The target is the bacterial Stage V sporulation protein S.

Target sequence: MTILKVASDSKPASVAGALLAALEKEDEVALQAIGAGAVNQAIKAIASARNFITSDEVDLITIPAFVDVEIDGENRTAMRLIVETREKEQSIEEDVELEKVEEDTKEPDNLEII

Starting minibinder sequence: SAEAEAEYERLFQEALRLAQEVAKIRREKGEDKEPDDSEEAFLLRGYASFILLSAQAGGAKAAAKFPSLNKMKEIVQLFKKYLAEQ

Predicted structure:
């Protein structure tokens, strides 16, 4: 699994591009960040990568985890954001719109559905 | 289709050539170190990074996993617009 290290001064757009390029070859890619500023940039990078995708079939998810890393002989706690591709569910946006535009004939006062 | 794949390959190779030029100019002007304070700057950095790294990884065939043919056209036009303004 490729691990991309993200710093507080990382450019989210550059990290997003690298993330997508790595996901071309791997099913999972991690962004690793230490500290609140770096975590912020990593989350922004994932959101940006989703904006770069226009596939009807593919989206991204992330699973955050804490990991202990050793840097110069000292333990540090990092956030590891595991990013995966997922198939988009068919008609998610249509389902939301259908729920808002309920048919006029579906009055809840008649429960013949049973 | 084979025709759509061939067009994607052509657009990817054009995008790659343009991305190399965009990255060169942005570096020469120091823009690569500036904050992305506009949507255009944000997209230029992200798309150029993606195209350049994808060319090293799996090329156009692997890149097709994410940007559609129409998005590749948009990427090419964004790069051309930037370069014409230089």
């Amino acid at each position: 699994m490729t691990i991309l290290k993200v710093a507080s001064d990382s450019k989210p757009a550059s990290v997003a591009g690298a993330l997508l390029a790595a996901l071309e070859k791997e099913d999972e890619v991690a962004l690793q960040a230490i500290g609140a500023g770096a975590v912020n940039q990593a989350i922004k990078a994932i959101a940006s990568a989703r904006n770069f995708i226009t596939s009807d079939e593919v989206d991204l998810i992330t699973i955050p985890a804490f990991v202990d890393v050793e840097i110069d002989g000292e333990n540090r706690t990092a956030m590891r954001l595991i990013v995966e591709t997922r198939e988009k569910e068919q008609s998610i946006e249509e389902d939301v719109e259908l729920e808002k535009v309920e048919e006029d004939t579906k009055e809840p006062d008649n429960l013949e559905i049973i | 289709s084979a025709e759509a794949e061939a067009e994607y390959e052509r657009l990817f190779q054009e995008a790659l050539r343009l991305a190399q030029e965009v990255a060169k100019i942005r570096r020469e002007k120091g823009e690569d170190k500036e904050p992305d304070d506009s949507e255009e700057a944000f997209l230029l950095r992200g798309y150029a990074s993606f195209i350049l790294l994808s060319a090293q990884a799996g090329g156009a065939k692997a890149a097709a996993k994410f940007p559609s043919l129409n998005k590749m056209k948009e990427i090419v036009q964004l790069f051309k617009k930037y370069l014409a303004e230089q």

Every structure and binding effect described here comes from computation, not from measurement.

Problem: Would changing the binder's lysine 65 to asparagine tighten or loosen its grip on the target?

Solution: Loosen it, the prediction says. Lys65, on the binder's third helix, hydrogen-bonds to the backbone of target Leu23. Asparagine may be too short to reach, though the new complex is too uncertain to show its contacts. The starting sequence remains the working design.

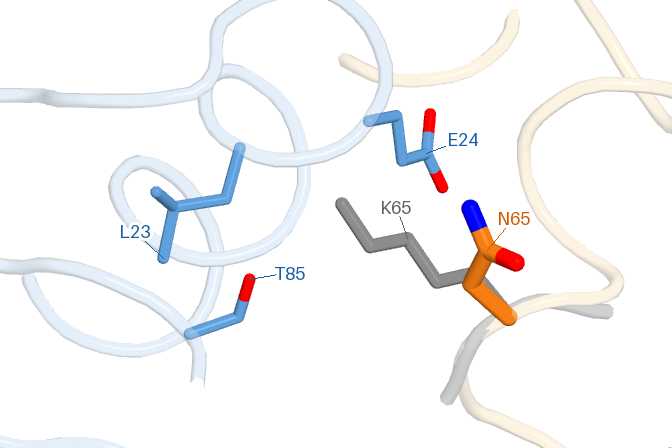
Lysine 65 to asparagine, with the old side chain gray, the new one orange, and target Leu23, Glu24 and Thr85 blue. Throughout, dashed lines are the polar contacts of just the one model drawn; some don't hold up in repeat predictions, and the text doesn't count them.

Problem: What does glutamate 34 to tyrosine, in a binder loop, do to the strength of the complex?

Solution: Nothing notable is predicted. Glu34 makes a backbone hydrogen bond to target Lys11, which tyrosine only grazes. Binder Arg45 also stops holding its positive charge near Lys11, so relieved repulsion may offset the lost bond. We keep glutamate.

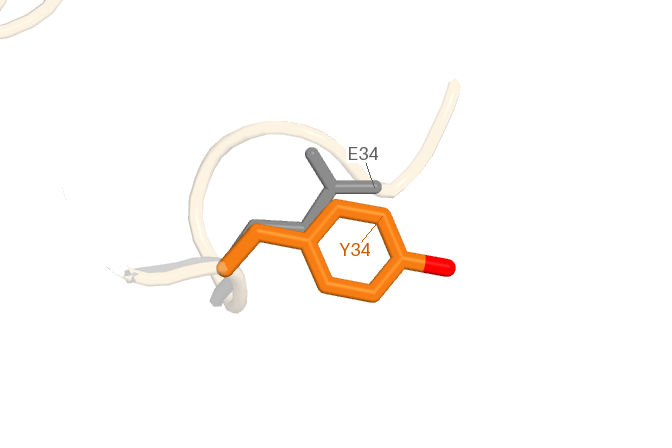
Glutamate 34 to tyrosine, with no target residue close enough to draw.

Problem: What happens to binding when alanine 62 goes to glycine in the binder's third helix?

Solution: It is predicted to rise sharply. Ala62 rests against target Glu24, while glycine makes no lasting contact. Binder Lys65 now packs against Glu24 and gains a backbone hydrogen bond with it, and binder Ser49 meets target Ser14. Meanwhile, binder Ser54 loses its bond to Glu24, and binder Phe66 leaves target Val58. Removing a methyl group perhaps lets the neighbours settle better. This becomes the working design.

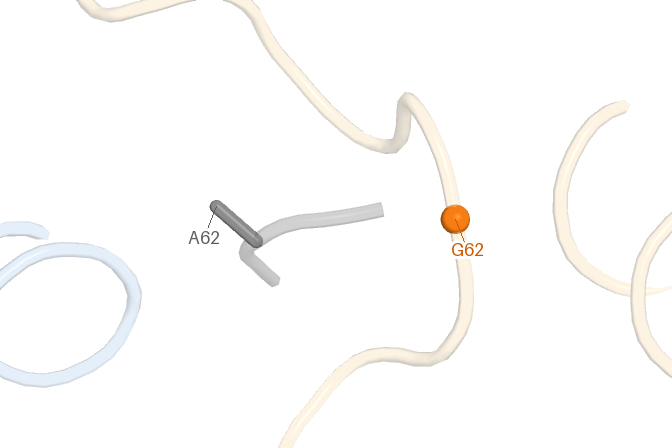
Alanine 62 to glycine, with the old binder laid onto the new pose and no target residue near enough to draw.

Problem: What verdict would you give glycine 46 to tryptophan, in the binder's second helix?

Solution: Very unfavourable; predicted binding falls steeply. Gly46 lightly brushes target Ala13, Gly17 and Phe52, and the tryptophan design finds no reliable placement. The helices probably pass too close here to admit a bulky double ring. Glycine stays.

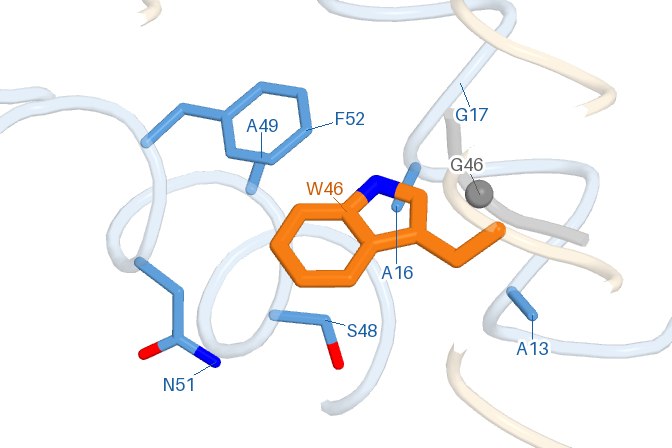
Glycine 46 to tryptophan, among target residues including Ala13, Gly17 and Phe52.

Problem: Give me a call on phenylalanine 50 to valine, in that same helix: keep, cut, or indifferent?

Solution: Cut; computed binding is far worse. The ring spans target Gly17, Leu20, Ala21 and Glu24, whereas valine reaches only Gly17. Binder Ser54 and Phe66 regain their earlier contacts, but packing on target Ser14 is lost. Valine is hydrophobic too, yet seems too small for this patch.

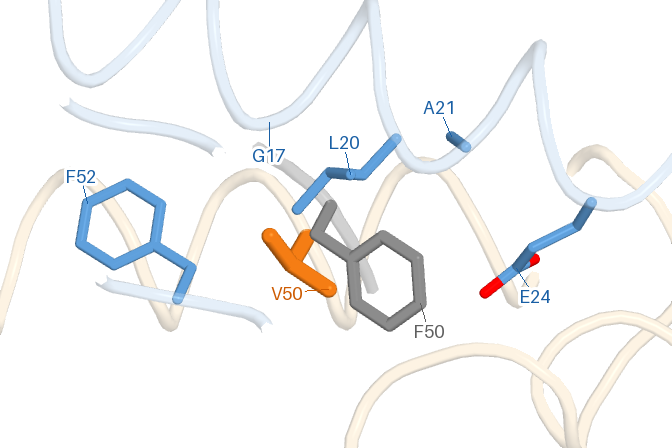
Phenylalanine 50 to valine, facing target Gly17, Leu20, Ala21, Glu24 and Phe52.

Problem: Would phenylalanine 42 to aspartate tighten or loosen the binder's hold?

Solution: Loosen it greatly, as modelled. From the second helix, Phe42 lies against target Ala13, Ser48 and Phe52. With aspartate, no dependable arrangement emerges. A small charged group, costly to remove from water, is presumably a poor match for this largely nonpolar surface. We retain phenylalanine.

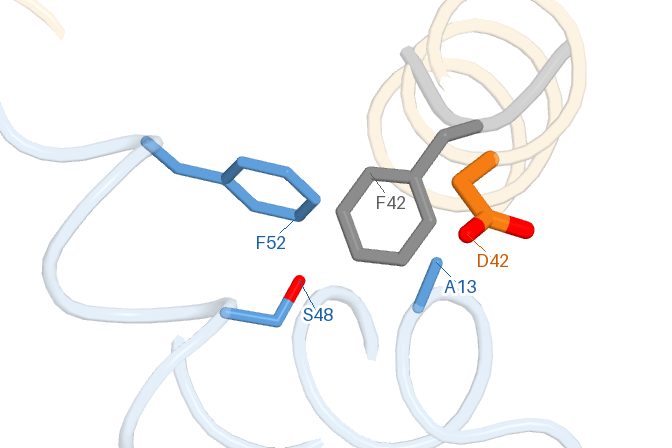
Phenylalanine 42 to aspartate, beside target Ala13, Ser48 and Phe52.

Problem: What does serine 49 to threonine, in the binder's second helix, do to the complex?

Solution: Strengthens it, by prediction. Serine touches target Ser14 alone, while threonine also reaches Gly17 and Ala18. It keeps the hydroxyl and adds a methyl group, which plausibly fills space over these small residues. Thr49 joins the working design.

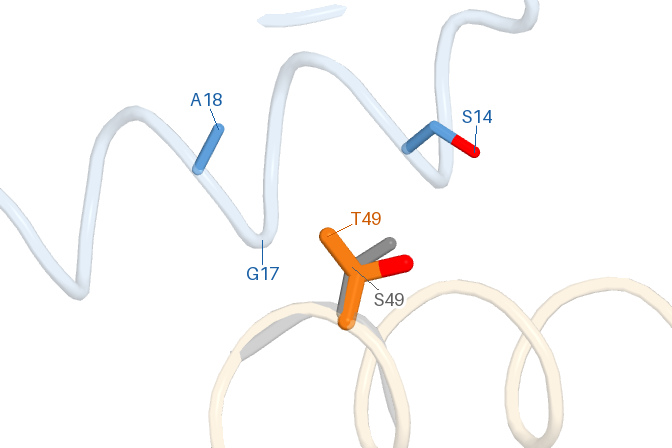
Serine 49 to threonine, with target Ser14, Gly17 and Ala18.

Problem: What happens to binding in the design that takes aspartate 32 to glutamate?

Solution: It is expected to stay put. Either acid in this binder loop merely skims target Lys11, so extra length appears to offer little. Binder Phe66 regains target Val58 without evident benefit. Asp32 remains.

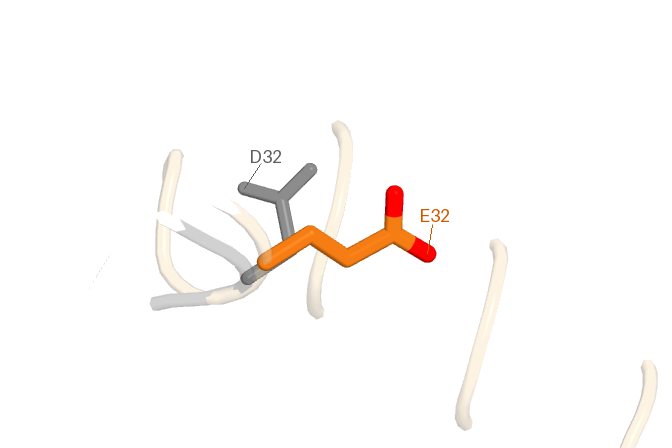
Aspartate 32 to glutamate, with no target residue within drawing distance.

Problem: What is your verdict on proline 67 to isoleucine, in the loop after the binder's third helix?

Solution: Very favourable; predicted binding climbs substantially. Proline grazes target Glu24, and isoleucine only brushes target Phe52, Ile53 and Thr54, so look at the neighbours. Binder Tyr47 gains a hydrogen bond to the backbone of Phe52, while binder Ser54 and the Gly58 backbone bond to Glu24. In exchange, binder Thr49 leaves target Ala18, and binder Lys65 loses its bond to target Leu23 and its packing on Glu24. Replacing rigid proline may let the loop seat the helices better. We carry Ile67 forward.

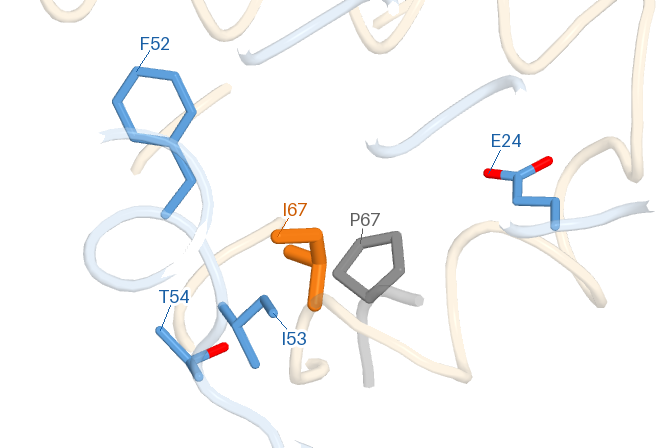
Proline 67 to isoleucine, near target Glu24, Phe52, Ile53 and Thr54.

Problem: Keep, cut, or indifferent for leucine 53 to methionine, in the binder's second helix?

Solution: Indifferent; modelled binding is flat. Both side chains sit against target Ala18, and their similar size and nonpolar character probably make them interchangeable. The working design keeps leucine.

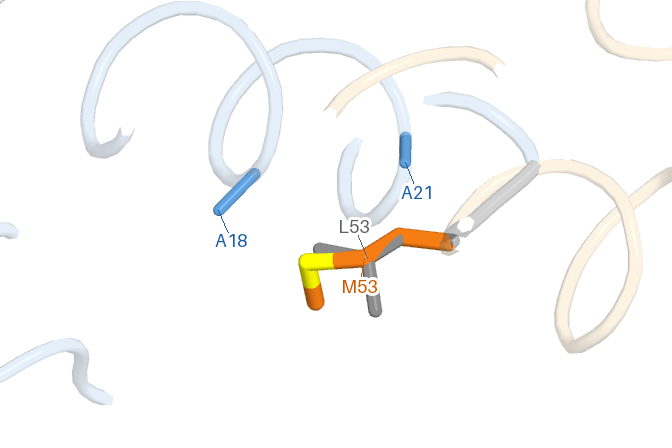
Leucine 53 to methionine, opposite target Ala18 and Ala21.

Problem: Would taking the binder's phenylalanine 50 to tyrosine tighten or loosen the grip?

Solution: Neither, the prediction suggests. Tyrosine preserves the contacts with target Gly17, Leu20, Ala21 and Glu24, and adds a hydrogen bond to Glu24. Set beside the valine design, this suggests that the ring's coverage matters more than an extra bond, for which water competes. Phe50 stays.

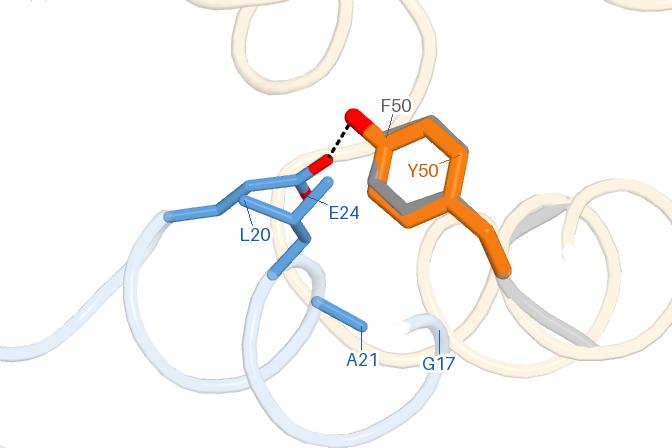
Phenylalanine 50 to tyrosine, with target Gly17, Leu20, Ala21 and Glu24.

Problem: What does lysine 71 to threonine, in the binder's fourth helix, do to binding strength?

Solution: Nothing notable, as computed. Both residues lean on target Thr54. Threonine adds a hydrogen bond to it, and binder Ser68 packs against it too, but these additions bring no clear gain. The substitution is set aside.

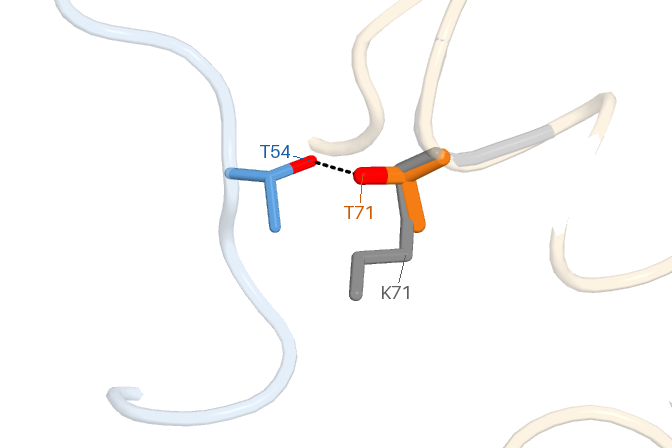
Lysine 71 to threonine, next to target Thr54.

Problem: What happens to binding with aspartate 36 to glutamate, in a binder loop?

Solution: It is predicted to hold steady. Aspartate grazes target Ala13, and glutamate also skims Lys11, while binder Phe42 picks up target Pro12. The charge is unchanged and the loop's contact probably too faint to matter. We keep Asp36.

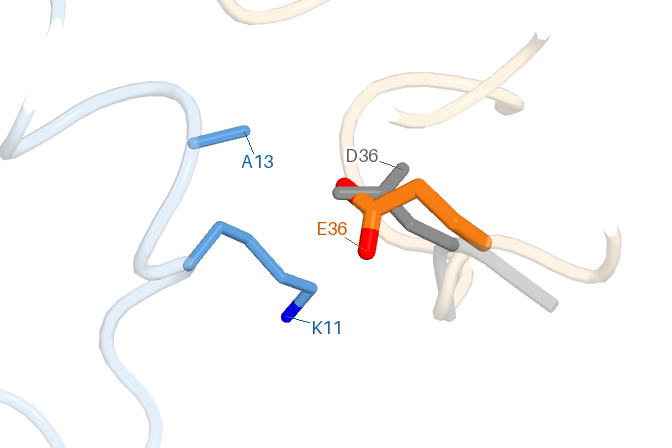
Aspartate 36 to glutamate, near target Lys11 and Ala13.

Problem: What verdict would you give arginine 45 to phenylalanine, in the binder's second helix?

Solution: Strongly unfavourable; computed binding drops a long way. Despite their like charges, Arg45 packs against target Lys11, as well as Ala13 and Ser14. Phenylalanine scarcely reaches Ser14. Binder Asp32 and Glu34 gain backbone hydrogen bonds to Lys11, but binder Arg26 brings another positive charge near it. Arginine's flexible reach seems worth more than any repulsion costs, and it stays.

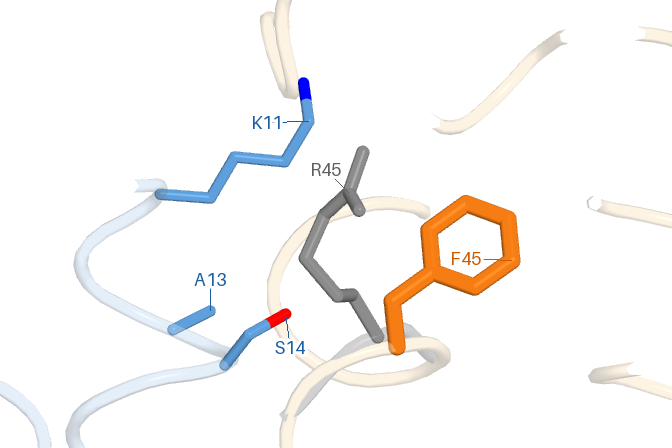
Arginine 45 to phenylalanine, with target Lys11, Ala13 and Ser14.

Problem: Give me a call on the binder's lysine 71 to glutamine: keep, cut, or indifferent?

Solution: Indifferent; expected binding is level. Glutamine contacts target Thr54 as lysine does. Together with the threonine design, this suggests that a positive charge is unnecessary here. The working design is unchanged.

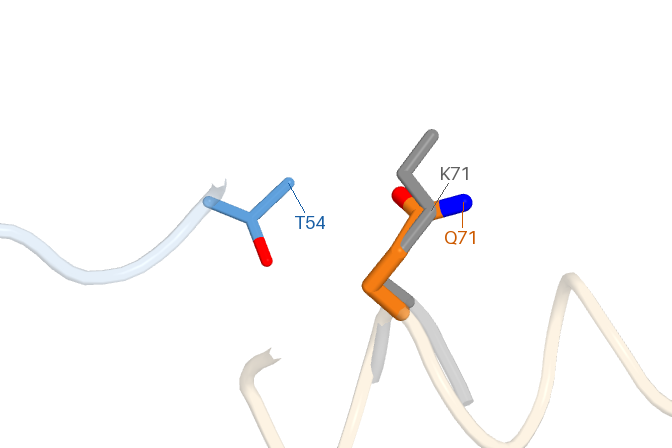
Lysine 71 to glutamine, beside target Thr54.

Problem: Would leucine 53 to glutamate tighten or loosen the binder's grip?

Solution: Likely neither, by the prediction. Glutamate keeps leucine's contact with target Ala18, although binder Phe50 slips off target Glu24. Its carbon stem may supply the packing while its charge stays in water. Leucine is retained.

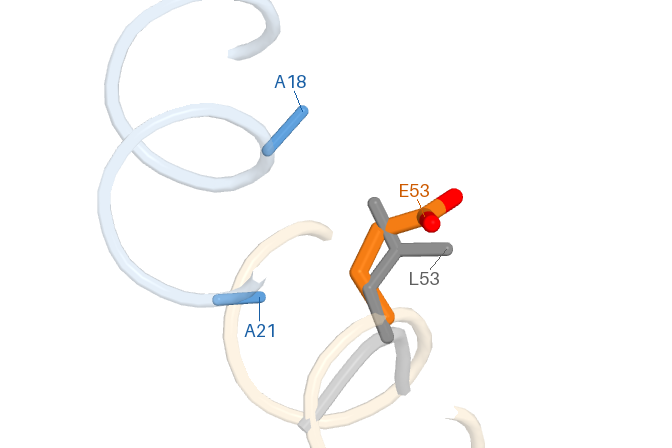
Leucine 53 to glutamate, facing target Ala18 and Ala21.

The best design in the series combines alanine 62 to glycine, serine 49 to threonine and proline 67 to isoleucine. It is predicted to bind far better than the start, with a confidently modelled interface.

Final sequence: SAEAEAEYERLFQEALRLAQEVAKIRREKGEDKEPDDSEEAFLLRGYATFILLSAQAGGAKGAAKFISLNKMKEIVQLFKKYLAEQ

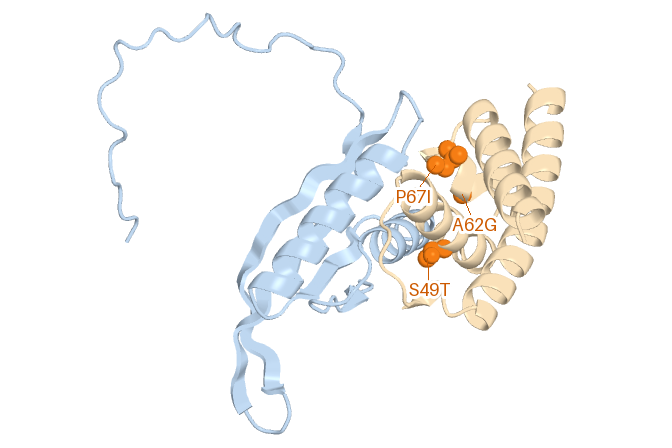
The whole final complex, with the target pale blue, the binder pale orange, and side chains that differ from the start as orange spheres.

What, then, does this target want? The predictions favour a second helix bearing aromatic rings: Phe42 against target Ala13, Ser48 and Phe52, and phenylalanine or tyrosine at 50 over target Gly17, Leu20, Ala21 and Glu24. Between them, they prefer long, flexible Arg45, tiny Gly46, and threonine over serine at 49.

Further along the binder, they favour glycine at 62 and isoleucine over proline at 67, apparently for how these position their neighbours. In that arrangement, binder Phe66 covers a patch including target Leu20, Leu23 and Ile53, and hydrogen bonds reach target Glu24, Phe52 and Thr54.

Binder positions 32, 34, 36, 53 and 71 tolerate the substitutions tried. The predictions argue against aspartate at 42, phenylalanine at 45, bulk at 46, a small side chain at 50 and asparagine at 65.